Researcher: The target is the UPF0235 protein SAMN02745702_02688 from Desulfovibrionaceae, or possibly one domain of it.

Target sequence: MPLPEYAKQHDSEHWTLDVWVQPGAKKSQVEGLHDGCLKIRLMAPAVENKANKALVAFIAKELSLKKNKVQIFRGEKNRRKTVMVEAGAEPSWPV

Starting design, an 83-residue minibinder: QKELEKELEKLLKKLDGEEAIDLIVIFNSYLRRKAKKNKEIRKEYKDMISFLQKHGEDIDDEKVLRIFKRKFLRLLKKALKSQ

The predicted pose of the binder on its target:
Amino acid sequence: MPLPEYAKQHDSEHWTLDVWVQPGAKKSQVEGLHDGCLKIRLMAPAVENKANKALVAFIAKELSLKKNKVQIFRGEKNRRKTVMVEAGAEPSWPV
Amino acid sequence: QKELEKELEKLLKKLDGEEAIDLIVIFNSYLRRKAKKNKEIRKEYKDMISFLQKHGEDIDDEKVLRIFKRKFLRLLKKALKSQ
Repeated sequence: MPLPEYAKQHDSEHWTLDVWVQPGAKKSQVEGLHDGCLKIRLMAPAVENKANKALVAFIAKELSLKKNKVQIFRGEKNRRKTVMVEAGAEPSWPV
Repeated sequence: QKELEKELEKLLKKLDGEEAIDLIVIFNSYLRRKAKKNKEIRKEYKDMISFLQKHGEDIDDEKVLRIFKRKFLRLLKKALKSQ
């Protein structure tokens, strides 16, 4: 089973996702791929703290995980971000 | 314990930026659990994560990588010593 280009498994419980985030949307949603990243339009103001919190919540919901299992790891001030995910089984990737 | 810490330091010296990040991802849940129980570890964990969030895109830079490795090793040593 090949992983999507934006996802990497580091061990049985630890995963990372590369995402491309576009804030200011009317509705948060996955919009396919952008430059090998999972593209997410995010319903949040373009204010770093609020956008990052909304992103974590959105990804947790999409993967059916608790928020404390999802953490932005790199790219806090960048549209391209790396997100850590803790999950005991392979997540259901949105695309 | 001192022997384990020396081996960890040797390992970290060998790693490039992406390998070092891979290692912290694997240790993240362990370190978060330790940080939850210990205020000093929590402060250092948050400092390391904030550093990565701000500078991790430049992890291949020798100075950035060296700073990250120092923060990670210091934190890991404290976590290993705690209950």

What site does it face?

Modeller: Mainly a group of strands and an adjoining loop. The binder's second helix lies across target H10, T16, F73 and M84, and its third helix reaches toward target E76. All structures and binding outcomes here are computed from models of the complex, not measured.

Researcher: Does I26R+Q53R+E57D reduce the binder's affinity?

Modeller: No, predicted affinity increases, so this becomes the working design. R26 keeps isoleucine's contact with target H10 and also reaches D11. Like the glutamine, R53 lies against target F73 and E76, but it adds a salt bridge to E76 and backbone hydrogen bonds to F73 and G75. D57 still hydrogen-bonds to target N78. Positive charge near acidic residues plausibly helps, though no mutation is tested alone.

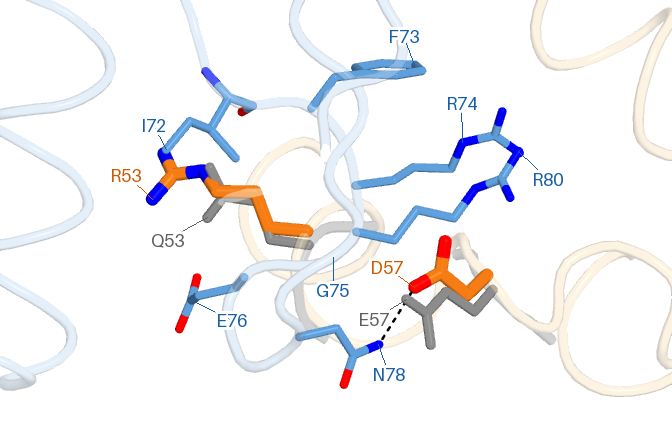
Q53R and E57D near target F73, E76 and N78, with old side chains gray, new ones orange and target residues blue. Throughout, dashed lines are the polar contacts of just the one model drawn; the discussion ignores those that don't recur across predictions.

Researcher: Should L15A+R32K bind worse than the working design?

Modeller: No, it is expected to bind better, and both mutations carry forward. Position 15 has no lasting target contact. R32 pairs with target E86 but sits near the positive K69, whereas K32 hydrogen-bonds to the backbone of target N68. Less repulsion may contribute.

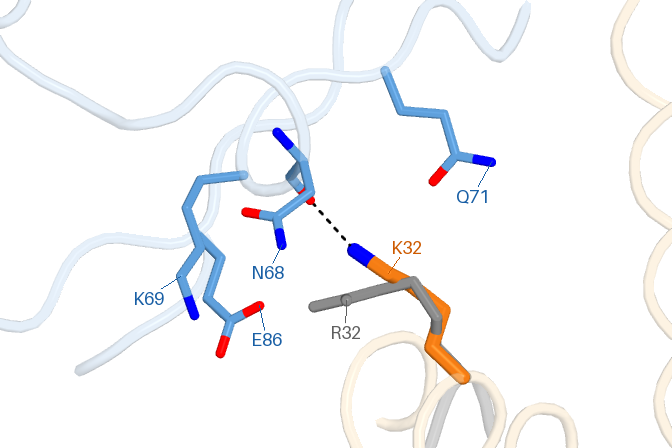
R32K beside target N68, K69 and E86.

Researcher: Relative to the working design, is D22N+R26L tighter or looser?

Modeller: Much looser in the prediction, so it is dropped. N22 still hydrogen-bonds to target H10, and L26 still rests against target H10 and D11. The contacts don't explain the fall, although both side chains lose their charge.

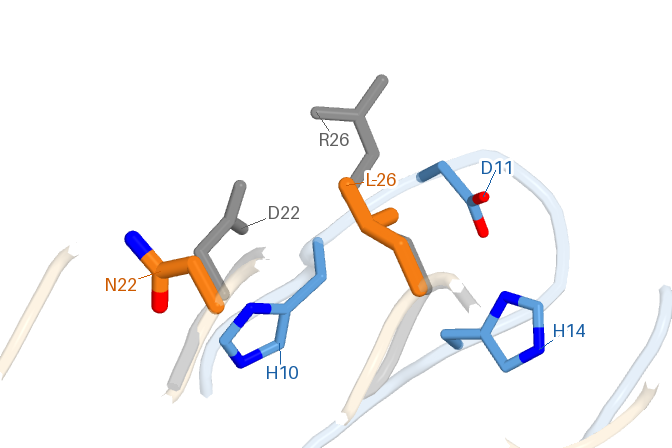
D22N and R26L near target H10, D11 and H14.

Researcher: True or false: E18L+R26K+D57E would boost affinity.

Modeller: False; predicted affinity goes down, and the working design stays. L18 gives up the salt bridge to target R74, a possible cause. K26 touches the same target residues as arginine, and E57's contacts with target G75 and N78 apparently don't compensate.

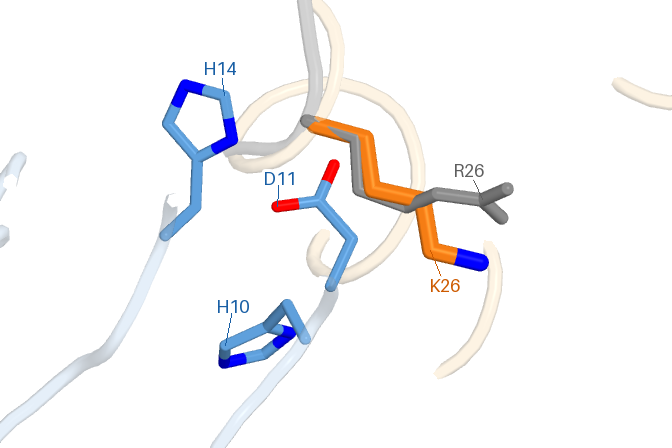
R26K beside target H10, D11 and H14.

Researcher: Does E18D+D22R reduce affinity?

Modeller: Yes, computed affinity drops sharply, so neither is kept. The shorter D18 loses the salt bridge to target R74. R22 only grazes target H10, where aspartate makes a hydrogen bond, which suggests that a long positive side chain fits poorly there.

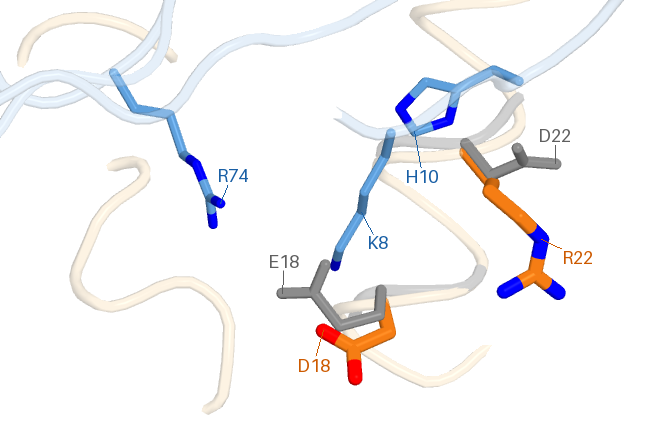
E18D and D22R near target K8, H10 and R74.

Researcher: Should I21E+N28L+K54M bind worse?

Modeller: Yes, far worse by prediction, and it is discarded. The model finds no reliable placement, so the new contacts are unknown. In the working design, I21 lies against target F73 and R74, N28 hydrogen-bonds to target Q71, and K54 brushes target E76. A charge against the F73 ring could be costly, but the other mutations may share the blame.

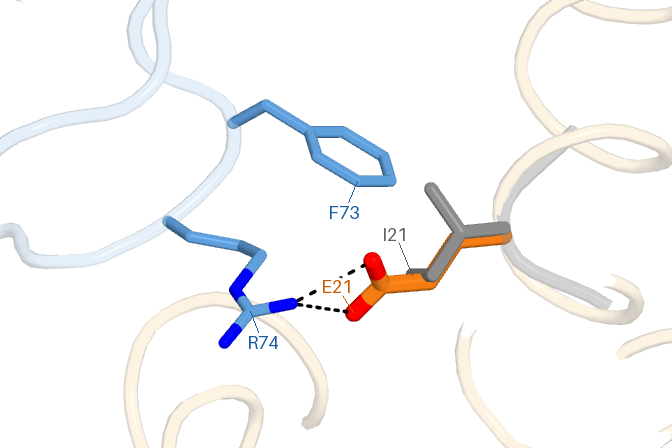
I21E beside target F73 and R74.

Researcher: Is M48L+I49M+L52V a tighter or a looser binder?

Modeller: Tighter, as modelled, making it the new working design. V52 keeps leucine's contact with target F73, M49 lightly touches target Q71 and M84, and position 48 has no steady contact. Elsewhere, binder I24 settles against F73 and R26 forms a salt bridge with target D11. The hydrophobic swaps may adjust how the helices sit.

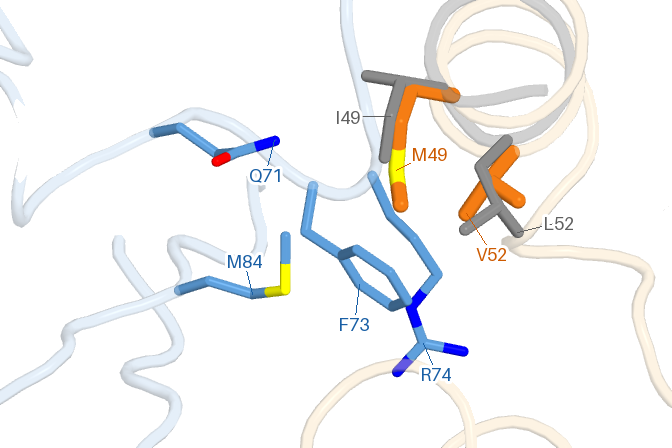
I49M and L52V near target Q71, F73 and M84.

Researcher: True or false: E18A+V52T+D57V would raise affinity.

Modeller: False; predicted affinity falls a long way, so we keep the working design. T52 still meets target F73, but brings a hydroxyl to a nonpolar contact. V57 loses the hydrogen bond to target N78. Either could matter, while E18 has only a glancing contact with target K8 to lose.

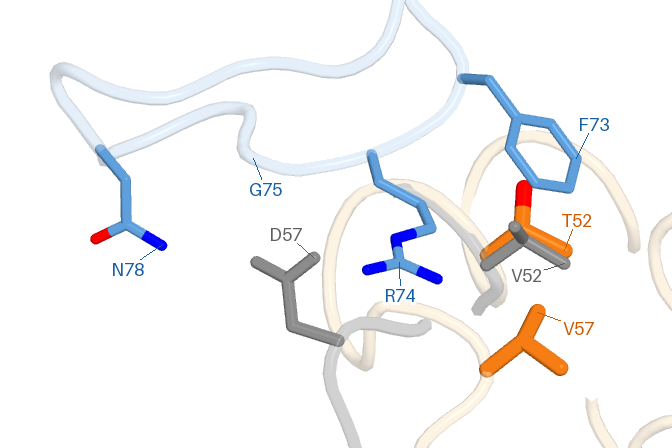
V52T and D57V near target F73, R74 and N78.

Researcher: Does D22I+K32I+D57Q lower affinity?

Modeller: Yes, steeply in the prediction, and it is set aside without a trustworthy pose. In the working design, D22 hydrogen-bonds to target H10, K32 engages target N68 and E86, and D57 hydrogen-bonds to target N78. Isoleucine side chains cannot make such polar bonds, which may explain part of the loss.

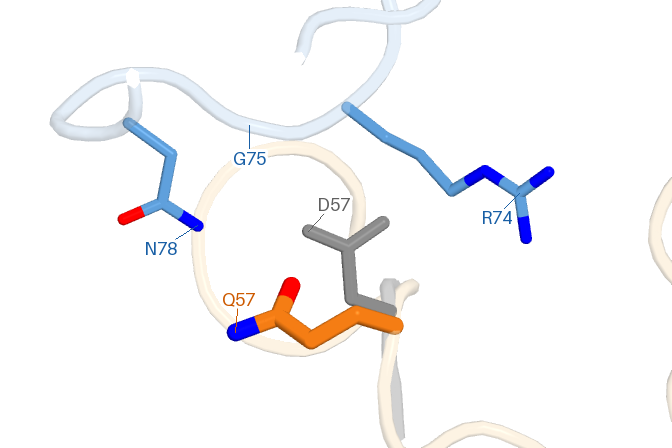
D57Q near target R74, G75 and N78, with the mutant laid onto the working design's pose.

Researcher: Would I24M+R26Y+N28T bind worse than the working design?

Modeller: Yes, it is expected to bind much worse and is not kept. M24 stays against target F73, but Y26 loses arginine's contact with target H10 and its salt bridge to D11. T28 leaves target Q71 and M84 for H14. Binder D22 also loses its hydrogen bond to H10, and new polar contacts elsewhere seem insufficient to compensate.

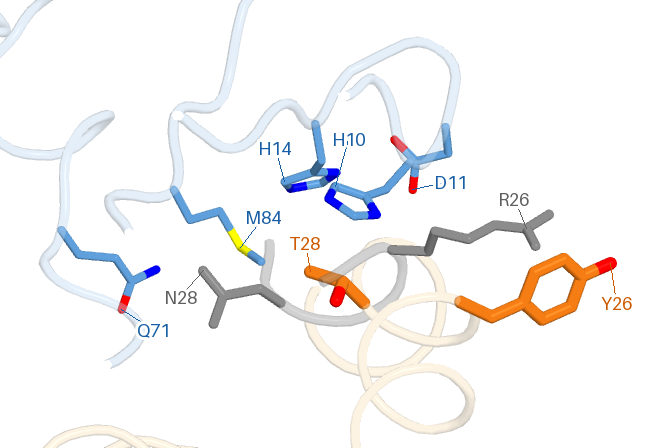
R26Y and N28T near target H10, D11, H14, Q71 and M84.

Researcher: Is I24D+S29N+G56E tighter or looser?

Modeller: Far looser by prediction, with no dependable pose, so the working design stands. There, I24 touches target F73, S29 hydrogen-bonds to target H14, and the backbone of G56 bonds to target R74. Charge beside the aromatic ring, crowding at 29 or losing glycine's flexibility could each hurt.

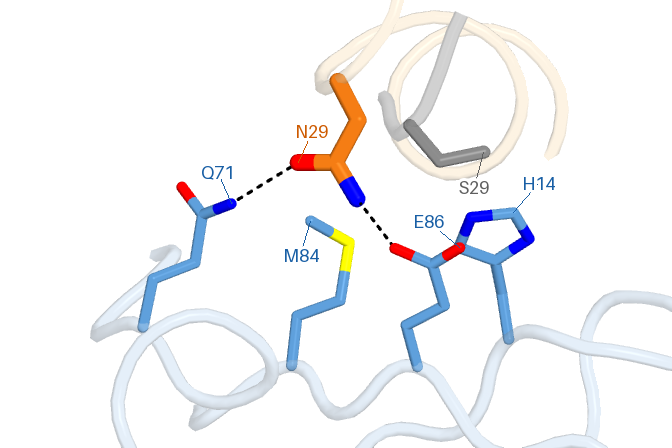
S29N near target H14, Q71, M84 and E86.

Researcher: True or false: A20L+I21L+S29A would boost affinity.

Modeller: True, predicted affinity goes up, and all three carry forward. L21 contacts target R74 as well as F73, while position 20 stays off the interface. A29 lacks serine's hydroxyl but bonds to target H14 through its backbone. Binder V25 also gains contact with H14, and E18 pairs with R74. These gains may outweigh the loss of R26's salt bridge and N28's hydrogen bond.

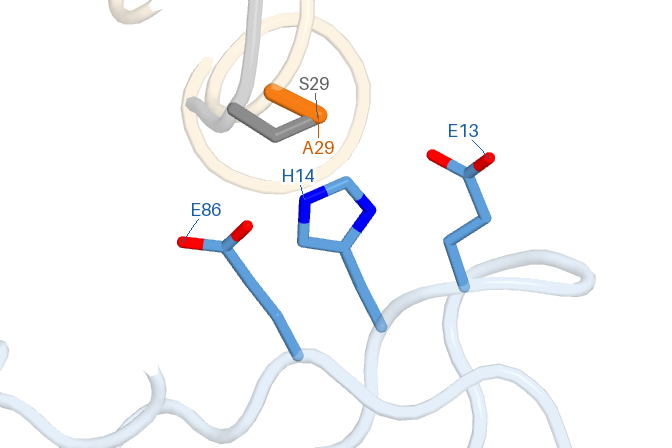
S29A beside target E13, H14 and E86.

Researcher: Does A29T+R42K+F68I reduce affinity?

Modeller: No, modelled affinity increases, and this is now the working design. Where alanine offers only a backbone bond, T29 hydrogen-bonds to target H14 and E86 and nestles against E86. That is a plausible source of the gain. Binder positions 42 and 68 have no steady target contact, but could act through the fold.

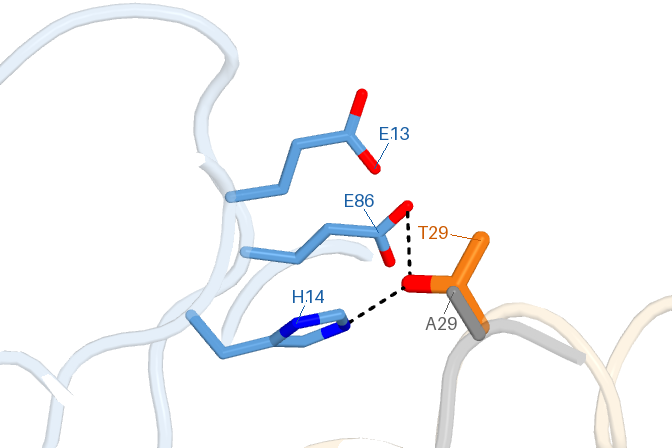
A29T beside target E13, H14 and E86.

Researcher: Should K10R+F27N bind worse?

Modeller: No, it is predicted to bind about the same, and the working design is unchanged. Neither binder position holds a contact with the target before or after, which fits that result.

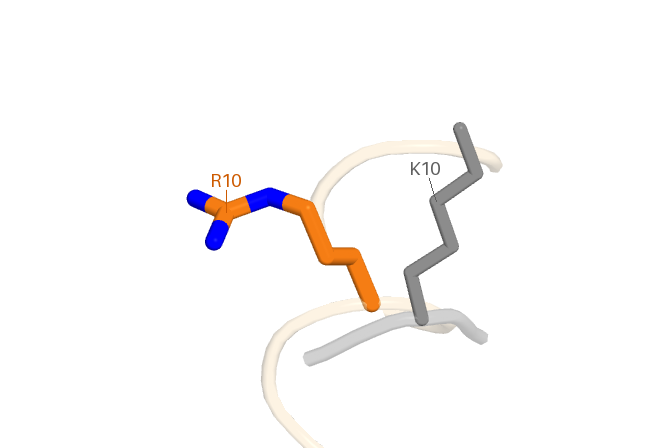
K10R, with no target residue close enough to be drawn.

Researcher: Is V25W+R53G+K54F tighter or looser than the working design?

Modeller: Much looser, as computed, and it is dropped; the model cannot place it reliably. V25 sits among target H10, H14, T16, F73 and M84, where tryptophan is probably too bulky. G53 removes the side chain that pairs with target E76, and F54 replaces a lysine lying against that same residue. Their separate effects are unknown.

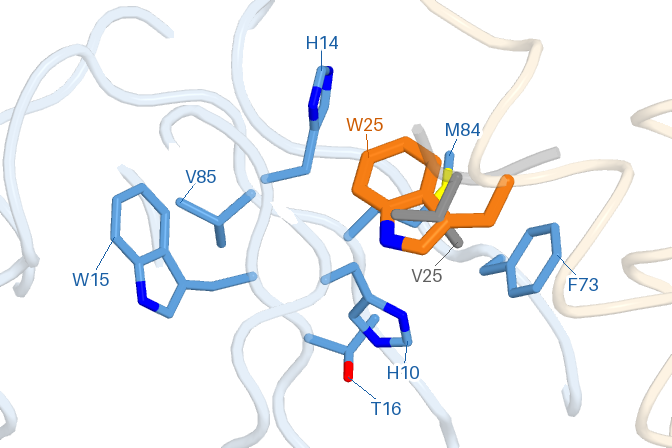
V25W among target H10, H14, T16, F73 and M84.

Researcher: True or false: E18K+R26P+K32E would improve affinity.

Modeller: False; predicted affinity drops heavily, so none is retained. P26 loses the salt bridge to target D11 and may distort its helix. E32 puts negative charge beside target E86, likely turning attraction into repulsion. Position 18 has no steady contact either way. Binder D22 and Y45 also lose their hydrogen bonds to target H10 and Q71.

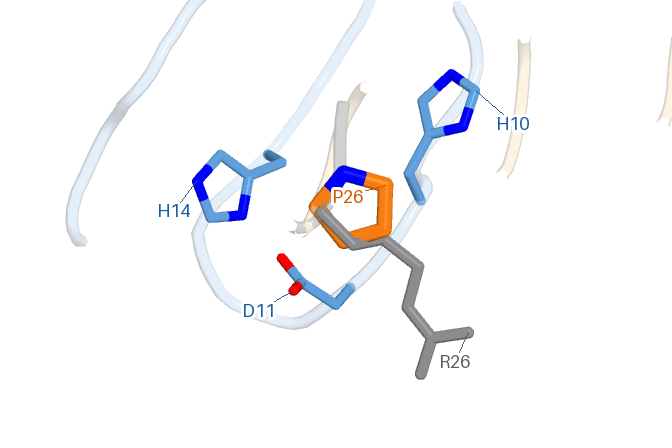
R26P beside target H10, D11 and H14.

Researcher: Which design is best overall?

Modeller: The working design reached with A29T+R42K+F68I. It is predicted to bind far better than the start, with a confidently modelled interface.

Final sequence: QKELEKELEKLLKKADGEELLDLIVRFNTYLKRKAKKNKEIKKEYKDLMSFVRKHGDDIDDEKVLRIIKRKFLRLLKKALKSQ

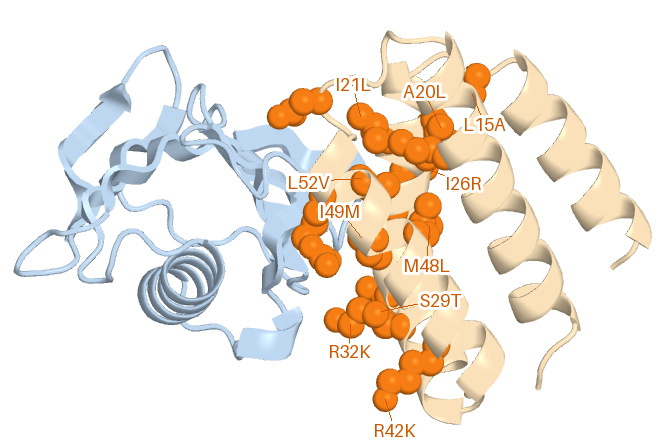
The final complex, with the target pale blue, the binder pale orange and side chains that differ from the start as orange spheres.

Researcher: What does this target want from a binder?

Modeller: The predictions favor a hydrophobic center around target F73, supplied by binder L21, I24, V25, M49 and V52, with a compact side chain at 25.

Around it, they favor complementary charges: binder R26 for target D11, K32 for E86, R53 for E76, and D57 for R74 and N78. Binder D22 and Y45 hydrogen-bond to target H10 and Q71, and a small threonine at 29 reaches target H14 and E86.

They disfavor mutants that put charged or polar groups against F73, bulk at 25, proline at 26 or an acid at 32, or that replace D22 or R26. Since the mutations come in groups, each single-position preference remains an inference.